Interviewer: The surface in question is a patch of loops and strands on the RlpA-like double-psi beta-barrel domain-containing protein from Zooshikella, covered by a nanobody.

The target is: MSGIRQYLSYASLLLLMITINQSYASAWYQQTYKGQASYYHANGTGNCSFSPSPQNLNVVALNNRDYQRSNSCGAFIEVEGPKGKAIVRVVDRCPGCKPGGLDLSKQAFQQVADLRQGRVPVRWRFIPGNVTGNIQVKFTKGTGGRFLALTVLNHKYPVRSVALRNGQGQWFELQRKPYNIFVRRARFGQGPFTLRLTDIRNEVRLTPIHIKRGQHVTTEVQF

The starting nanobody, numbered sequentially rather than by an antibody scheme, is: QVQLVESVGGLVQPGDSLRLSCAASGPFSSIYAMAWFRQVPGKEREFVSHIDRYGDTEYADSVEGRFTISRDSAKRTVYLQMNTLAPEDTAAYYCAASLKPGGYMEVPENFDSWGQGTLVTVSS

Predicted structure:
């Protein structure tokens, strides 16, 4: 009697852990959000700490809840308004937006509504990015010595975590800041270095990396 | 160019509170983040706290729960409320501003403008 109950308890906990993990990825892509969309003069920069993107201004700022303390940075959403749909990349946070609300680039807003409306009801959802090429890594100010600071770009799926492995096999987990820079202070030791990138599906990619301040590199991996 | 002026620091007893202010002159809207650092002679500047243009705050572990950073945009001023002060908080305190996003806000290299510093002494 007690042995059977104990087995069921352990099996229930294991199943719950597996279900929670699968539900996390599913919740990102199966939920439809509703809110108001406005527009702003975007250049691709914002709270996500990305560089200007003058060649593609299909970008958005999310409300506080849906920004998720930078977890949404670099994710793609499909937005439907009165006039049509737009696909936009999350680059910024809109503190003045209500939950479900968006602040679209002017260029993206024009695809979903007449600009003269100013603010319109929308439905939107996260989608996997239709990206070309591989994941990019940019080492930012603060990289050097005992500090590592980087952003991750051009990822099909949102990034969950980043870690560094040194030449001695030691792993260093990076902390994601609310402004979308992954940081770590440590004695990293000697190379060769490997970066581990994990997406919201728990899919892992390993890529060799050379740590250089100010470097923007295209890796050999994609999710 | 943004210029920063810290309030006068002080000499206090352990357990006391002290509030520092940092007034910015020039275009306040161009400031992406403001921070407090501190320095004991012979040591590197140490991160204390920052607040960005979005209102997000971060604290060094050694001060979290005791110090609070805040901003008054109308007065173009950032504050550091320091509670439960201890002798190890004795340092020169510096206000700093960054005019660009995309840097690690807990290192001095990210910041473009600096105040002159103000001395806080907590007696032992």
């Amino acid at each position: 009697m007690s042995g059977i109950r104990q087995y069921l308890s352990y099996a229930s906990l294991l199943l719950l852990m597996i279900t929670i993990n699968q539900s996390y990825a599913s919740a990102w892509y199966q939920q439809t959000y509703k809110g108001q969309a406005s527009y702003y003069h975007a250049n691709g920069t914002g709270n996500c700490s990305f560089s200007p993107s003058p060649q593609n201004l299909n970008v958005v700022a999310l409300n506080n809840r849906d920004y998720q303390r930078s977890n949404s940075c670099g994710a793609f959403i499909e937005v439907e308004g009165p006039k049509g749909k737009a696909i936009v990349r999350v680059v910024d946070r809109c503190p003045g937006c209500k939950p479900g609300g968006l602040d679209l680039s002017k260029q993206a807003f024009q695809q979903v509504a007449d600009l003269r409306q100013g603010r319109v009801p929308v439905r939107w959802r996260f989608i996997p990015g239709n990206v070309t090429g591989n994941i990019q890594v940019k080492f930012t100010k603060g990289t050097g010595g005992r500090f590592l600071a980087l952003t991750v770009l051009n990822h099909k799926y949102p990034v969950r975590s980043v870690a560094l492995r040194n030449g001695q096999g030691q792993w260093f987990e990076l902390q994601r800041k609310p402004y979308n820079i992954f940081v770590r202070r440590a004695r990293f030791g000697q190379g060769p270095f490997t970066l581990r990138l994990t997406d919201i599906r728990n899919e892992v990619r390993l890529t060799p990396i050379h740590i250089k301040r100010g470097q923007h590199v295209t890796t050999e991996v994609q999710f | 160019q943004v210029q920063l002026v810290e309030s006068v620091g002080g000499l206090v007893q352990p357990g006391d509170s002290l509030r520092l202010s940092c007034a910015a002159s020039g275009p306040f809207s161009s400031i992406y983040a403001m921070a407090w650092f501190r320095q004991v002679p012979g040591k590197e500047r140490e991160f204390v706290s920052h607040i960005d243009r979005y209102g997000d705050t971060e604290y060094a572990d050694s001060v979290e729960g005791r110090f609070t950073i805040s901003r008054d945009s109308a007065k173009r001023t950032v504050y550091l409320q320091m509670n439960t002060l201890a002798p190890e908080d004795t340092a020169a305190y510096y206000c700093a501003a960054s005019l660009k996003p995309g840097g690690y806000m807990e290192v001095p290299e990210n910041f473009d403008s600096w105040g002159q510093g103000t001395l806080v002494t907590v007696s032992s």

Designer: All structures and effects of mutations here are computed predictions, not measurements. Each trial is compared with the best design so far, the reference.

Interviewer: Are G102H and Y104I together likely to reinforce the interaction?

Designer: No, likely to undermine it severely, leaving no reliable pose. Both sit in CDR3. G102 brushes the target's S49, T140, K141 and I181, while Y104 rests on its F147, A149 and V183, with a backbone hydrogen bond to K141. Histidine may crowd and isoleucine may cover too little, but the pair hides which matters.

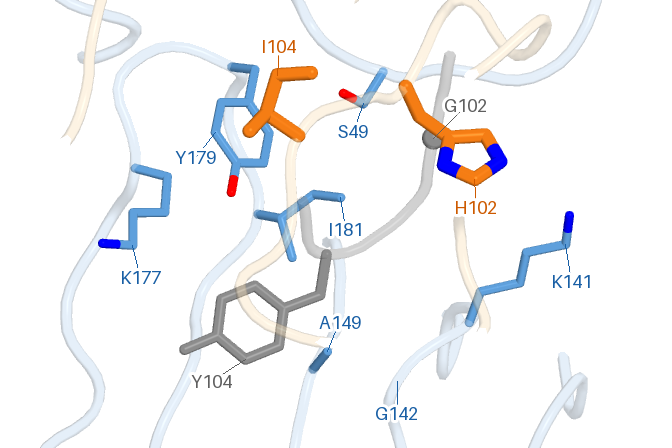
G102H and Y104I laid onto the reference pose near K141, A149 and I181, with old side chains gray, new ones orange and target residues blue. Only one of the repeated predictions is pictured each time, with dashes for its possible hydrogen bonds; some don't hold up in repeat predictions, and the text doesn't count them.

Interviewer: Is Y54S expected to bind less or more avidly than the reference?

Designer: Much less avidly, with no dependable pose predicted. In CDR2, Y54 lies against the target's N47, D92, R93 and P95 and hydrogen-bonds with the first three. Serine keeps a hydroxyl but presumably lacks the tyrosine's reach and packing surface.

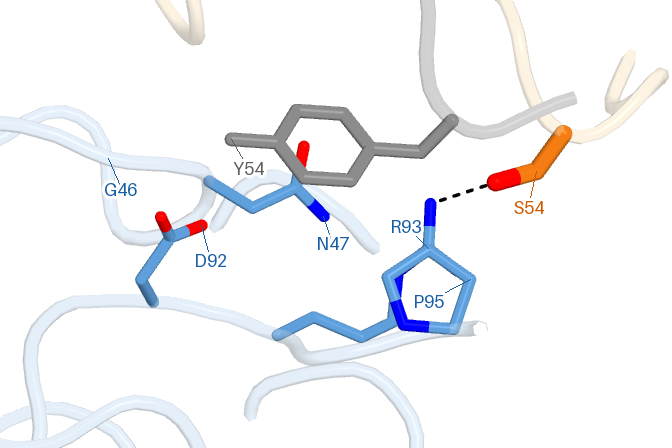
Y54S beside the target's N47, D92, R93 and P95.

Interviewer: Is D56K predicted to be the better binder?

Designer: No, predicted far worse, without a credible pose. D56 in CDR2 forms a salt bridge with the target's R93. Lysine probably turns that attraction into repulsion.

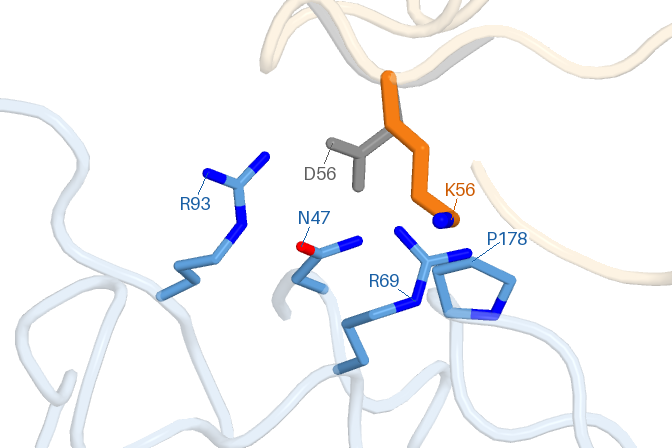
D56K laid onto the reference pose near the target's N47, R69 and R93.

Interviewer: Pick the word for G103K's predicted binding: stronger or weaker?

Designer: Weaker, by a lot; no convincing pose emerges. This CDR3 glycine just grazes the target's K141, Y179 and I181. Lysine adds bulk and a positive charge near K141, and either could be costly.

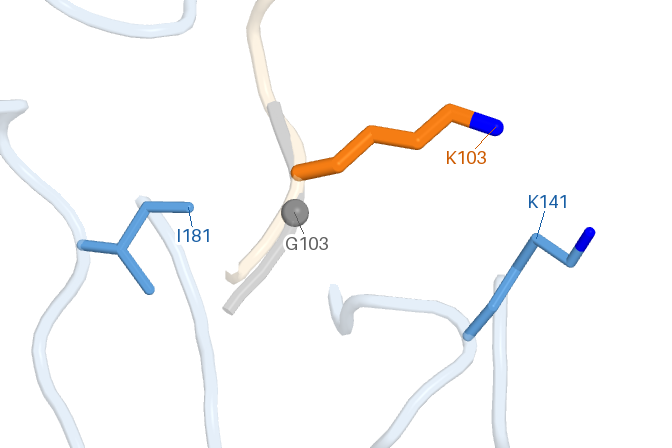
G103K near the target's K141 and I181.

Interviewer: How does Y104Q stack up against the reference on predicted binding?

Designer: Behind it. Glutamine hydrogen-bonds to the target's T140 and touches F147, but gives up A149, V183 and the K141 bond. The pose shifts, and despite a new salt bridge from the binder's D52 to R93, M105 loses its bond to the target's Y179. A polar side chain seems a poor match for this hydrophobic patch.

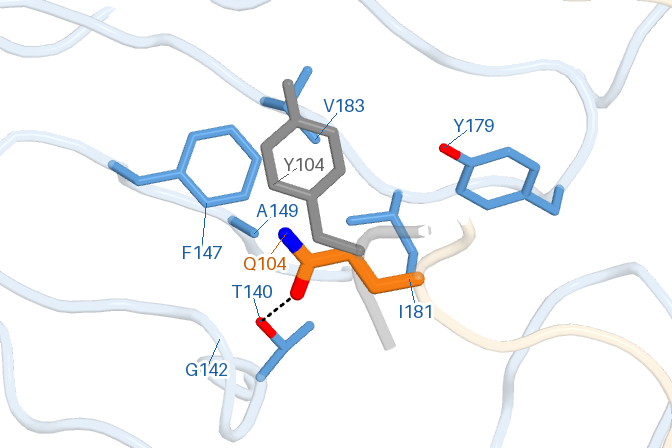
Y104Q beside the target's T140, F147, A149 and V183.

Interviewer: Is D52H likely to reinforce the interaction?

Designer: No, likely to undermine it. D52 in CDR2 hardly reaches the target's N47, whereas histidine packs and hydrogen-bonds there. Yet the binder's Y104 and M105 lose their backbone bonds to K141 and Y179. The larger ring may improve one contact while unseating CDR3.

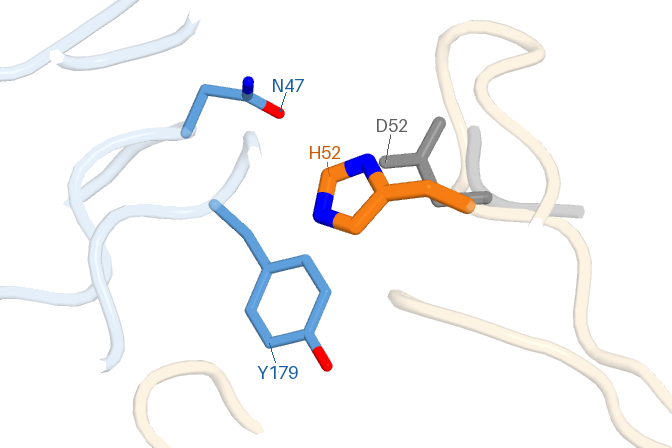
D52H with the target's N47 and Y179.

Interviewer: Should we expect M105F to bind less or more avidly?

Designer: Less avidly, in the prediction. Phenylalanine still lies against the target's Y179, but the backbone bond methionine makes to it disappears, as does the binder's Y104 bond to K141. The rigid ring may hold CDR3 out of position.

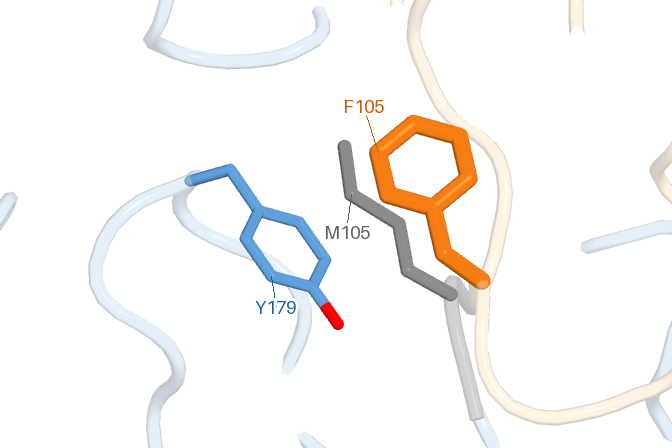
M105F beside the target's Y179.

Interviewer: Is the variant with G103S and Y104F predicted to be better?

Designer: No, predicted far worse, with no trustworthy pose. Serine adds a side chain near the target's K141, Y179 and I181; phenylalanine keeps the ring for F147, A149 and V183 but drops the hydroxyl. Alongside G103K, this hints that position 103 needs glycine, though neither mutation is isolated.

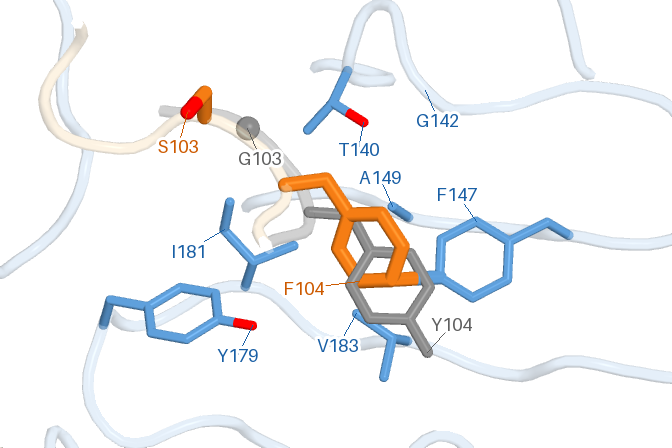
G103S and Y104F near the target's F147, Y179, I181 and V183.

Interviewer: Y54A with D56G: stronger or weaker in the prediction?

Designer: Much weaker, and no pose is well supported. The pair strips CDR2 of the ring against the target's N47 and P95 and the charge facing R93. That fits the single mutations at both positions, without showing each one's share.

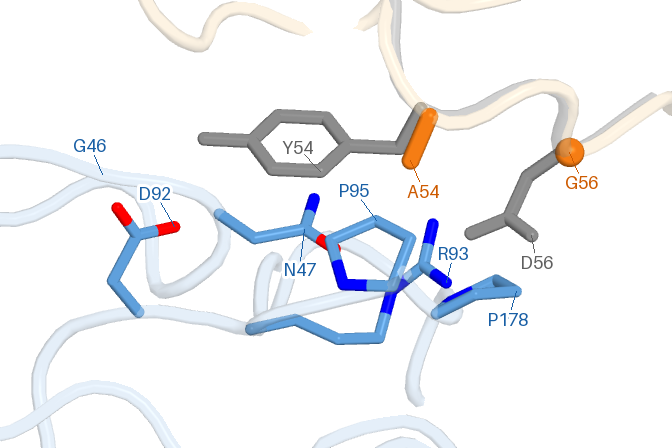
Y54A and D56G laid onto the reference pose near the target's N47, D92, R93 and P95.

Interviewer: Where does D52N stand on predicted binding?

Designer: Ahead, so it becomes the reference. Like aspartate, asparagine only skims the target's N47. The binder's Y54 even loses contact with R93, and Y104 its bond to K141, so the contacts don't explain the gain. Removing a charge without adding bulk may help.

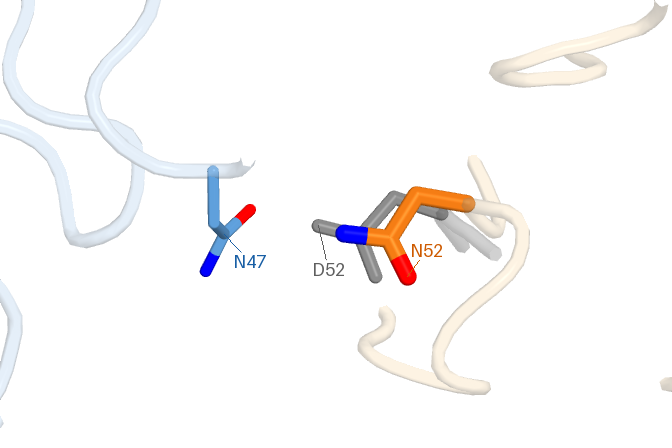
D52N near the target's N47.

Interviewer: Are M105L and N110D together likely to reinforce the interaction?

Designer: Yes, likely reinforced, and both carry forward. Leucine preserves the packing and backbone bond to the target's Y179. N110 in CDR3 has no lasting contact, but aspartate hydrogen-bonds to the target's T140 and the backbone of K141 and G142. A carboxylate plausibly suits that loop's hydrogen-bond donors, although the credit can't be divided.

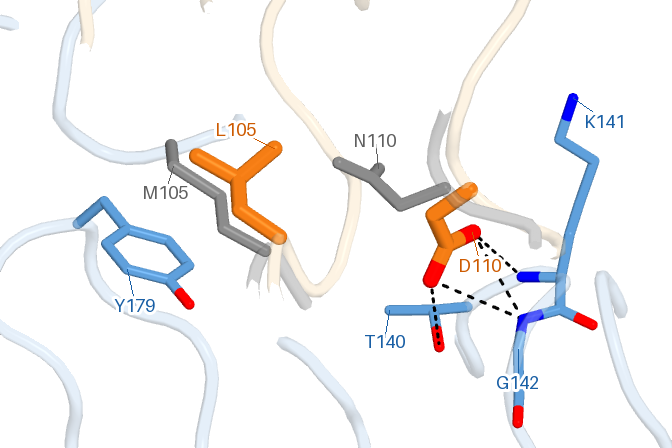
M105L and N110D with the target's T140, K141, G142 and Y179.

Interviewer: Is D112Y expected to bind less or more avidly than this reference?

Designer: Less avidly, as predicted. D112 in CDR3 lightly touches the target's K141, while tyrosine makes no persistent contact. Even a loose attraction between opposite charges may be worth keeping.

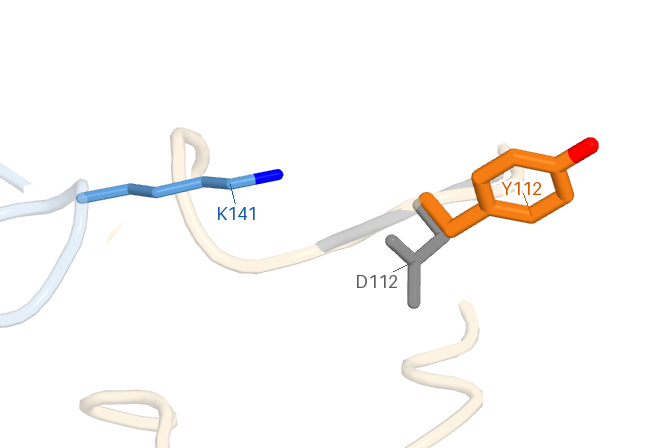
D112Y near the target's K141.

Interviewer: Do Y54I and D110A make a better predicted binder?

Designer: No, a worse one. Isoleucine still packs against the target's N47, R93 and P95 but cannot hydrogen-bond to D92. Alanine retains only a backbone bond to K141, losing T140 and G142. New bonds from the binder's N52 and D56 to N47 apparently don't compensate, and either mutation could be responsible.

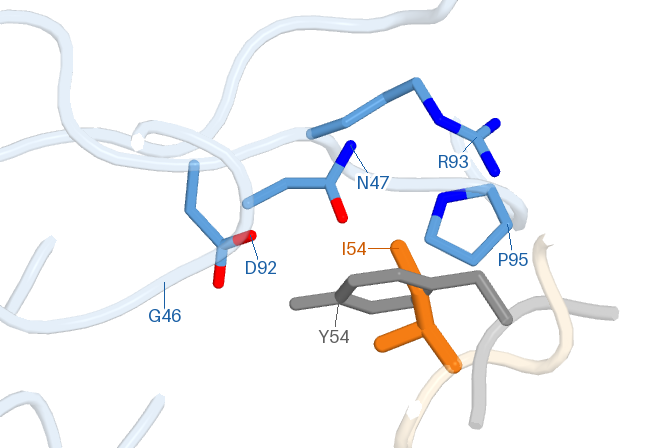
Y54I beside the target's N47, D92, R93 and P95.

Interviewer: For L105I, is predicted binding stronger or weaker?

Designer: Weaker. Isoleucine keeps the packing on the target's Y179 but, like phenylalanine, loses the backbone bond. Branching close to the main chain may disturb a geometry that methionine and leucine allow.

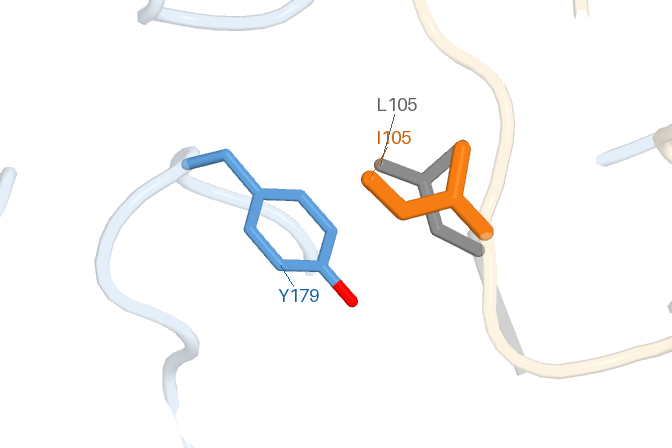
L105I beside the target's Y179.

Interviewer: How does S98L compare on predicted binding?

Designer: It comes out ahead and becomes the reference. Neither residue at this CDR3 position steadily touches the target. Elsewhere, the binder's framework E44 gains a salt bridge to R146, Y104 packs on F147 and E106 gains a backbone bond to R185, while some contacts, including E58's bridge to the target's K177, disappear. Leucine may act indirectly by reshaping CDR3.

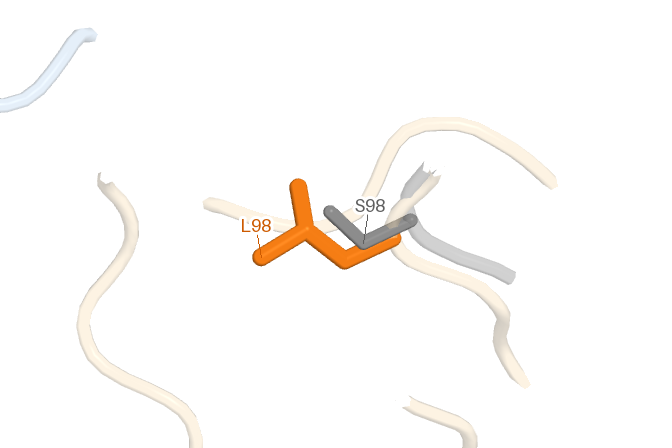
S98L, with no target residue close enough to be drawn.

Interviewer: Which design is best overall?

Designer: The one carrying D52N, S98L, M105L and N110D, predicted to bind far better than the start, with a confidently modelled interface.

Its sequence is: QVQLVESVGGLVQPGDSLRLSCAASGPFSSIYAMAWFRQVPGKEREFVSHINRYGDTEYADSVEGRFTISRDSAKRTVYLQMNTLAPEDTAAYYCAALLKPGGYLEVPEDFDSWGQGTLVTVSS

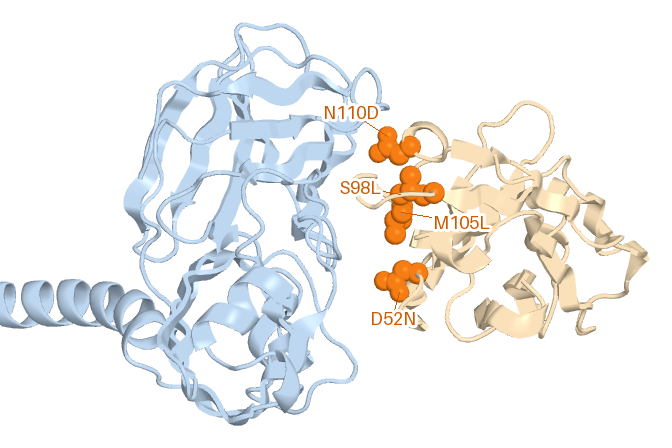
The final complex, with the target pale blue, the binder pale orange and the side chains that differ from the start as orange spheres.

Interviewer: So what does this target want from a binder?

Designer: The predictions favor two tyrosines: Y54, packing on the target's N47 and P95 and hydrogen-bonding to D92, and Y104, covering its F147, A149 and V183. At binder position 105, they favor leucine or methionine, which keep the backbone bond to Y179.

Acidic side chains suit the surrounding basic and polar residues: the binder's D56 faces R93, D112 faces K141, and D110 bonds to T140 and G142. Its E44 and E109 pair with R146, and E106 with K177, though no trial tests those three. Asparagine at 52 and leucine at 98 are also favored, with little or no direct contact.

The predictions discourage lysine at 56 or 103, histidine at 52, phenylalanine or isoleucine at 105, tyrosine at 112, and trading either anchoring tyrosine for a smaller polar residue. Glycines 102 and 103 look safest left alone, although the evidence partly comes from paired mutations.